User: The target is an SMI1/KNR4 family protein from Myroides: MKYKFSKYKISNSVLYDIDVEDDDFYPITLLRFSYWTPQIIQQLIDGVLSTKDSDKEYKYQTEGDDLYIYSNDYGVQFFDLNTQKQDADLVLPHDTFIDFLKDFKAFVETNS

The starting design is a 67-residue minibinder: MKKPLTREEEEDIIKVIRMFKYIAKNPKKVSGEEITKAFKGYEKLLKKYPEFAEDIKEVFEKRFLLN

Computed backbone of the complex, before any changes:
Amino acid sequence: MKYKFSKYKISNSVLYDIDVEDDDFYPITLLRFSYWTPQIIQQLIDGVLSTKDSDKEYKYQTEGDDLYIYSNDYGVQFFDLNTQKQDADLVLPHDTFIDFLKDFKAFVETNS
Amino acid sequence: MKKPLTREEEEDIIKVIRMFKYIAKNPKKVSGEEITKAFKGYEKLLKKYPEFAEDIKEVFEKRFLLN
Repeated sequence: MKYKFSKYKISNSVLYDIDVEDDDFYPITLLRFSYWTPQIIQQLIDGVLSTKDSDKEYKYQTEGDDLYIYSNDYGVQFFDLNTQKQDADLVLPHDTFIDFLKDFKAFVETNS
Repeated sequence: MKKPLTREEEEDIIKVIRMFKYIAKNPKKVSGEEITKAFKGYEKLLKKYPEFAEDIKEVFEKRFLLN
């Protein structure tokens, strides 16, 4: 998965945006907005990691109700809440999503 | 003192940013109608949020309009 981060400073907000090279990964772009902090991103990393080789589940819904993330032992499922689909719009291996989240965290740390 | 953006303000701004990103990534695929829609969206954004207009102009001019 190839991706690119952007930031835009407007007033007292830093807006983060995400681009993906392949549109099949478009649900990743729903992780946008200014509310991301390194601490919040780390919570997602820890949550997803806890489901790998485990019977634990991790559920996360973004602010604005655009994206629902469900992680279990099989992987990470992404649901675009603005579609009428009931199936996941994207499924990623744990390590693929964790690697993305680490890069996003580093970007937010540097650019906040 | 400037205020943080609300969720609604951020969504309005990001929607227009993404229109311009799409145009920049796909210059040969984009229709004249799509370009017109993006510029009208930008103009509407400046009118809707005059208190942020200078910051919005700086972002769009630096990233999209002067390249």

How does it sit on the target?

Model: Its opening loop makes backbone hydrogen bonds along target residues S11 to S13. Helix 1 lies across the target's L15, F33 and Y8, with salt bridges to E63, R32, D17 and D19, while helix 3 covers target Y8 and I10. All structures and outcomes here come from computed predictions, not from measurements.

User: What does the swap P4D do? The binder's P4, in the opening loop, only grazes target N12 and S13.

Model: Predicted affinity rises. D4 hydrogen-bonds to target N12, which may steady the loop, and binder F52 gains contact with target I10. This candidate becomes the best design so far.

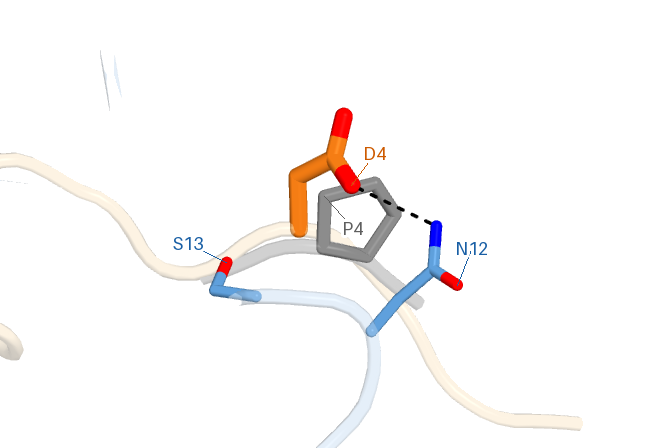
P4D beside target N12 and S13, with the old side chain gray, the new one orange and target residues blue. Throughout, dashed lines are the polar contacts of just the one model drawn; the text counts only contacts that most of the models share.

User: With D4 kept, what about R7E? In helix 1, R7 rests against target F33 and G64.

Model: This is a far poorer predicted binder, and it cannot be placed reliably on the target. A likely cause is repulsion between the glutamate and the target's nearby E63 and D66.

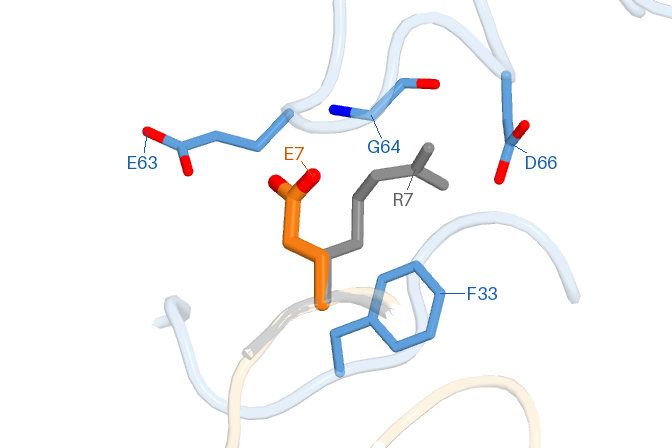
R7E, laid onto the earlier design's pose, with target F33, E63, G64 and D66.

User: And R7H/D55G? Besides that arginine, it replaces D55 in helix 3, which touches target I10 and hydrogen-bonds to the S11 backbone.

Model: Predicted affinity falls sharply. H7 still meets target F33 and G64, but G55 loses the hydrogen bond and hardly reaches target K9 and I10. Lost charge at position 7 or a looser helix 3 could be responsible; the pair does not separate them.

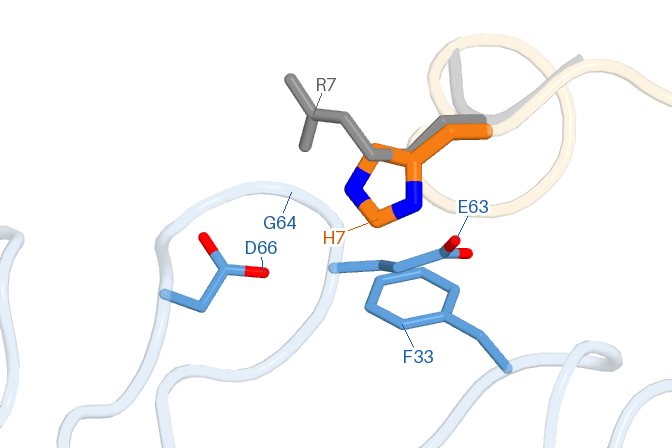
R7H with target F33, E63, G64 and D66.

User: How does I14M fare? I14, in helix 1, sits against target L15, R32 and F33.

Model: Predicted affinity is about the same, so I14 stays. Methionine keeps target L15 and trades R32 and F33 for Y8 and D17, while binder L5 and I13 lose target L15. The gains and losses may cancel.

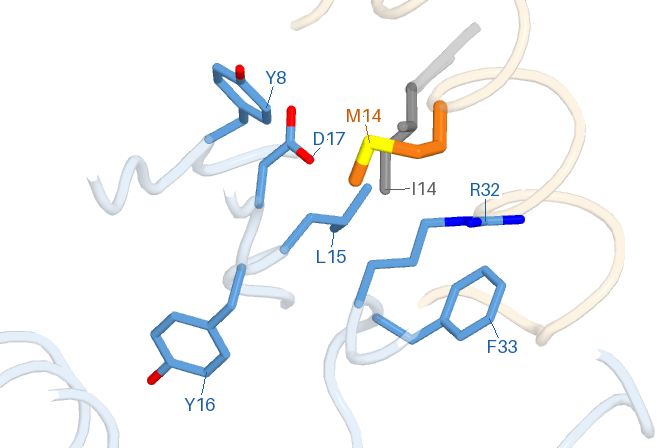
I14M among target Y8, L15, Y16, D17, R32 and F33.

User: What about E10F? This helix 1 glutamate touches target L15, F33 and S34, hydrogen-bonding to the serine's side chain and backbone.

Model: The candidate is predicted to bind far more weakly. F10 still contacts target L15 and F33, but its ring cannot make the bonds to S34, which probably anchor this end of the helix.

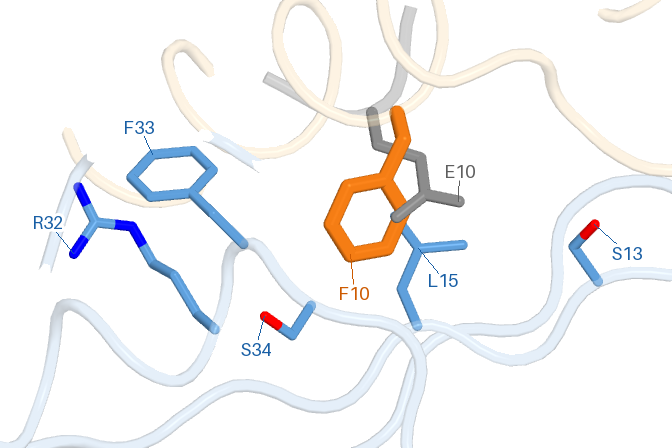
E10F with target S13, L15, R32, F33 and S34.

User: In helix 3, V59 lies against target Y8 and I10. What happens with V59F?

Model: Predicted affinity is much lower. F59 touches the same residues, yet binder K3, L5 and R7 each lose a contact. The bulky ring may nudge the whole binder out of its fit.

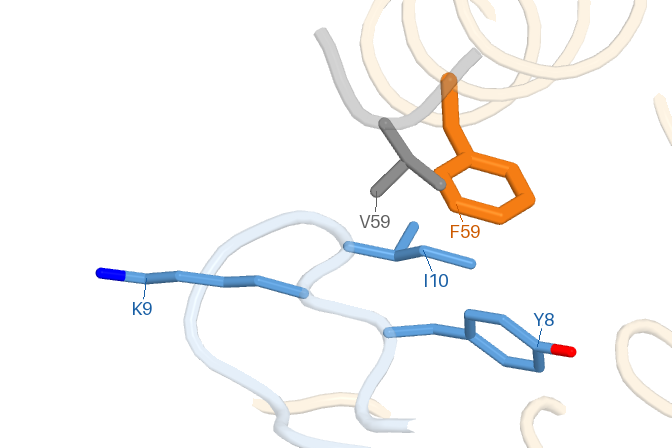
V59F beside target Y8, K9 and I10.

User: And I17A, where the helix 1 isoleucine leans on target Y8?

Model: It is predicted to weaken binding greatly. Alanine makes no lasting contact, and binder K21 also stops resting against target Y8. Isoleucine seems to fill a space that a methyl group cannot.

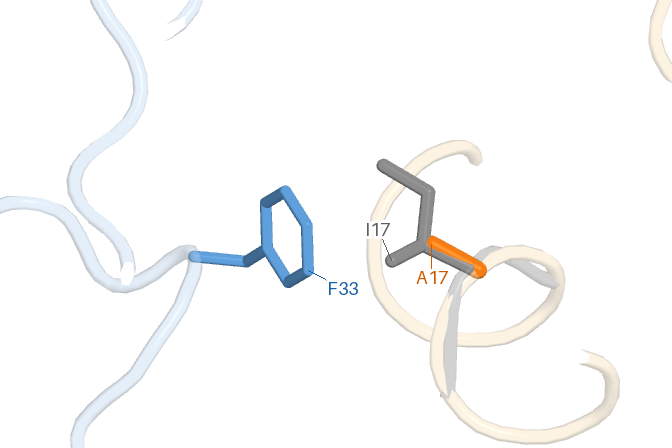
I17A near target F33, with the old binder laid onto the new pose.

User: What does E11R do? E11, in helix 1, forms a salt bridge with target R32, touches F33 and lies close to the like-charged D66.

Model: This candidate is predicted to bind more tightly and becomes the best design so far. R11 keeps target F33, pairs with D66 and hydrogen-bonds to the G64 backbone. Those gains apparently outweigh having a positive charge near target R32.

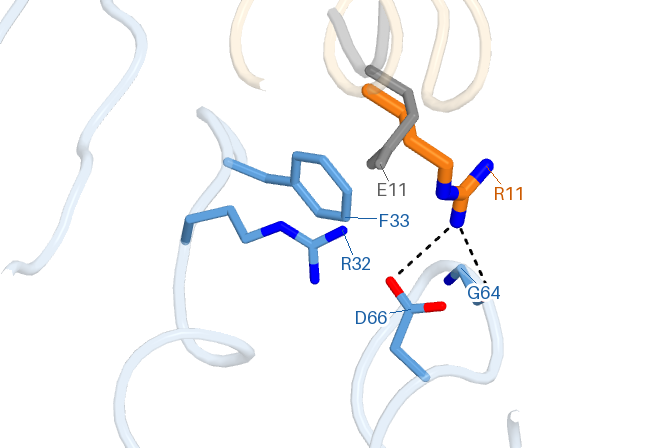
E11R with target R32, F33, G64 and D66.

User: On top of P4D/E11R, what about F52R/V59I in helix 3? F52 contacts target I10 and S11, and V59 contacts target Y8 and I10.

Model: Predicted affinity falls. The binder sits differently, with R52 making no stable contact and I59 only brushing target Y8 and I10. Reduced hydrophobic cover of target I10 is a plausible cause, though neither swap can be blamed alone.

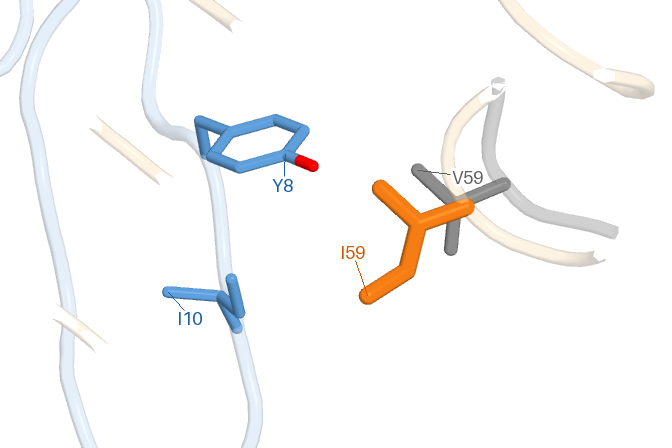
V59I with target Y8 and I10, the old binder laid onto the new pose.

User: How about I17L, putting an isomer where the binder's isoleucine meets target Y8?

Model: It gives a much poorer predicted binder. L17 reaches both target Y8 and F33, while binder K21 loses its close packing with target D19. These contacts do not explain so large a drop, though isoleucine's particular branching may matter.

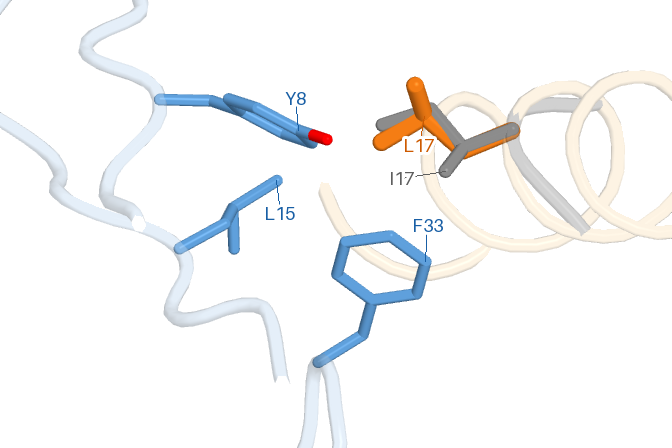
I17L with target Y8, L15 and F33, the old binder laid onto the new pose.

User: What does R7E do with R11 present? Binder R7 now touches target F33 and Y35, hydrogen-bonds to S34 and forms a salt bridge with E63.

Model: Predicted affinity is again far lower. E7 exchanges all those contacts for a hydrogen bond to the target's G64 backbone, consistent with an acidic patch that prefers a positive partner.

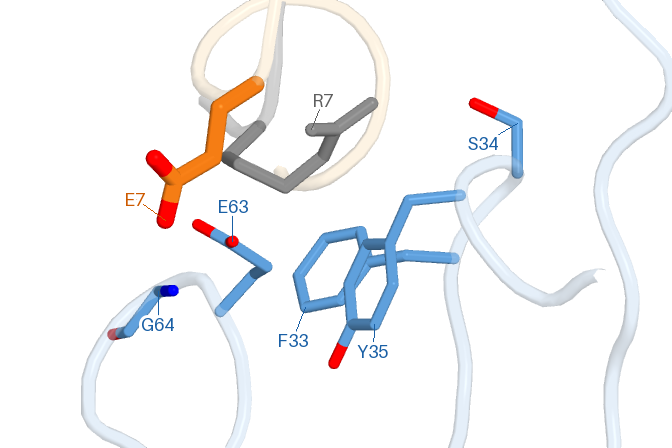
R7E with target F33, S34, Y35, E63 and G64.

User: And D4G/I17L? In the best design so far, D4 only skims target N12 and S13, and I17 contacts target Y8.

Model: The pair is predicted to weaken binding severely. G4 remains marginal, and L17 shifts from target Y8 to F33. Binder K25 and R63 gain salt bridges, but K3, L5 and R7 lose contacts. Given its effect alone, I17L may suffice to explain this.

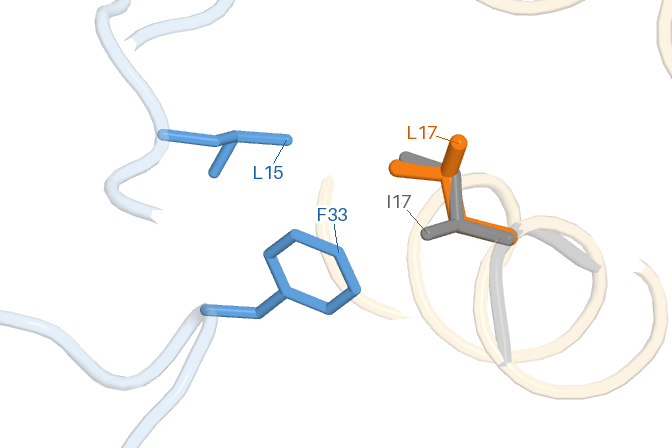
I17L with target L15 and F33, the old binder laid onto the new pose.

User: What about K3R/R63N? In the loop, K3 makes backbone hydrogen bonds with target S11 and N12. In helix 3, R63 touches target Y8 and bonds to the K7 backbone.

Model: This is a better predicted binder, and both swaps join the best design so far. R3 keeps the backbone bonds, while N63 keeps target Y8 but loses the bond to K7. The contacts do not explain the gain, and neither swap can be credited separately.

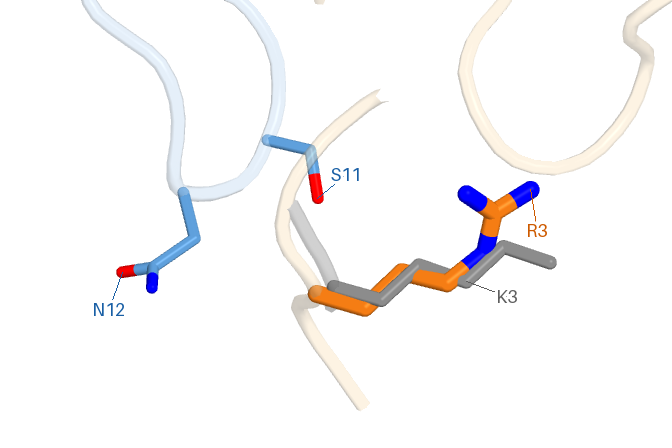
K3R beside target S11 and N12.

User: From there, how does R7E/I14M fare? Binder R7 engages target F33, S34, Y35 and E63, and binder I14 meets target L15, R32 and F33.

Model: It is predicted to bind more weakly. E7 merely grazes target G64, M14 trades target R32 for D17, and binder E10 loses its bond to the target's S34 backbone. The charge reversal probably contributes, but methionine may too.

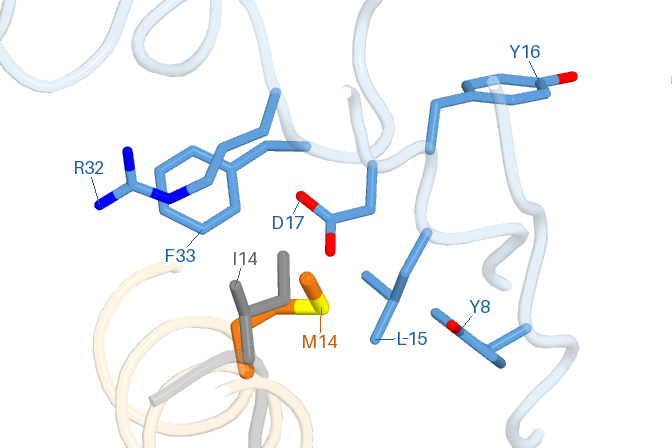
I14M, within R7E/I14M, with target Y8, L15, Y16, D17, R32 and F33.

User: What happens with R18G? R18, in helix 1, forms a salt bridge with target D17 and bonds to the T29 backbone, while sitting near the positive R32.

Model: Predicted affinity falls steeply. G18 holds nothing on the target, and binder E10 loses target F33 and the S34 backbone bond. Lost polar links, and perhaps a floppier helix, seem to outweigh any relief from repulsion.

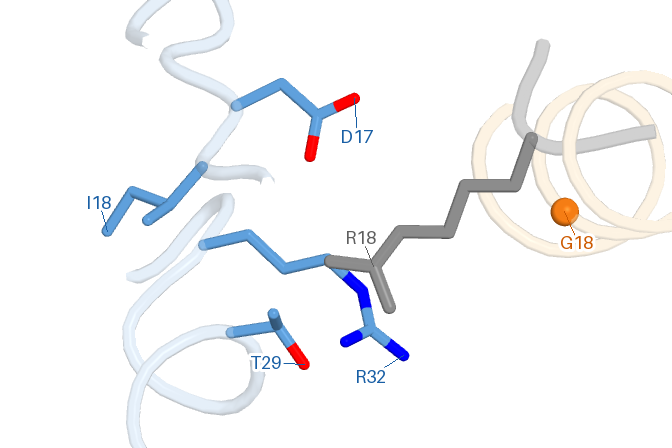
R18G with target D17, I18, T29 and R32.

User: And I14M alone on the best design so far, where I14 still contacts target L15, R32 and F33?

Model: Here predicted affinity is lower. M14 keeps those partners and adds target D17, but binder E10 loses part of its hold on target S34. The swap was neutral earlier, so its cost may depend on its neighbours and on whether it disturbs that serine contact.

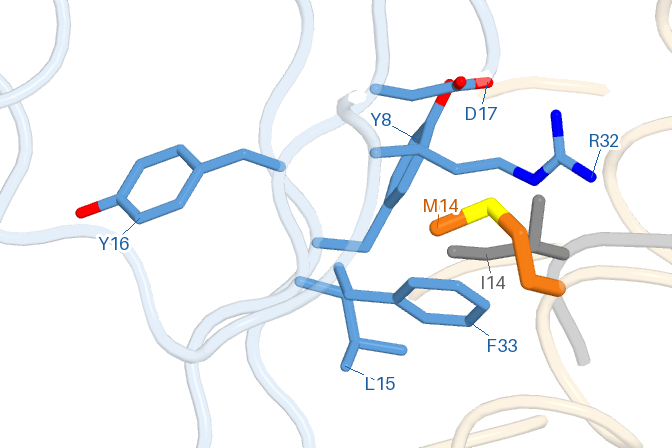
I14M with target Y8, L15, Y16, D17, R32 and F33.

User: Which design is best overall?

Model: The one carrying K3R/P4D/E11R/R63N, which has a confidently modelled interface and is predicted to bind far more tightly than the start: MKRDLTREEERDIIKVIRMFKYIAKNPKKVSGEEITKAFKGYEKLLKKYPEFAEDIKEVFEKNFLLN

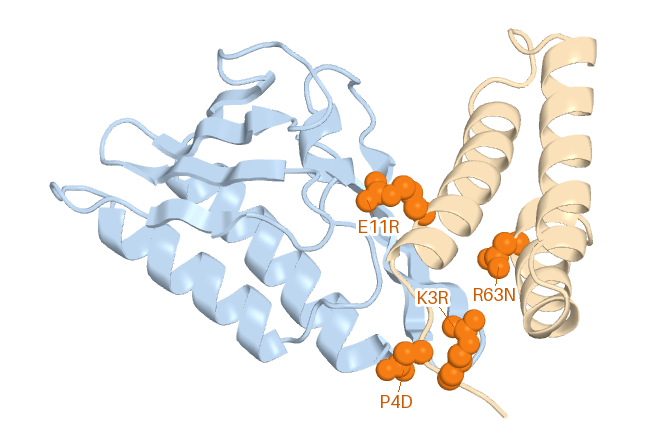
The final complex, with the target pale blue, the binder pale orange and side chains changed from the start as orange spheres.

User: What does this target want from a binder?

Model: The predictions favor a closely fitted hydrophobic core over target Y8, I10 and L15, supplied by binder L5, I13, I14, I17, F52, I56, V59 and F64. Shape appears to matter: isoleucine is preferred to alanine or leucine at 17, valine is preferred to phenylalanine at 59, and methionine at 14 is neutral at best.

Around that core, they favor arginines at binder positions 7, 11 and 18, facing target E63, D66 and D17 respectively, and a glutamate at 10 to hydrogen-bond with target S34. The loop's backbone bonds and binder K21's salt bridges to target D17 and D19 also persist, though no swap probes K21. Binder D4 is favored over proline, and R3 with N63 is supported only as a pair.

The predictions argue against an acid at binder position 7, an aromatic ring at 10 or 59, and glycine at 18. They also disfavor R7H/D55G and F52R/V59I as pairs.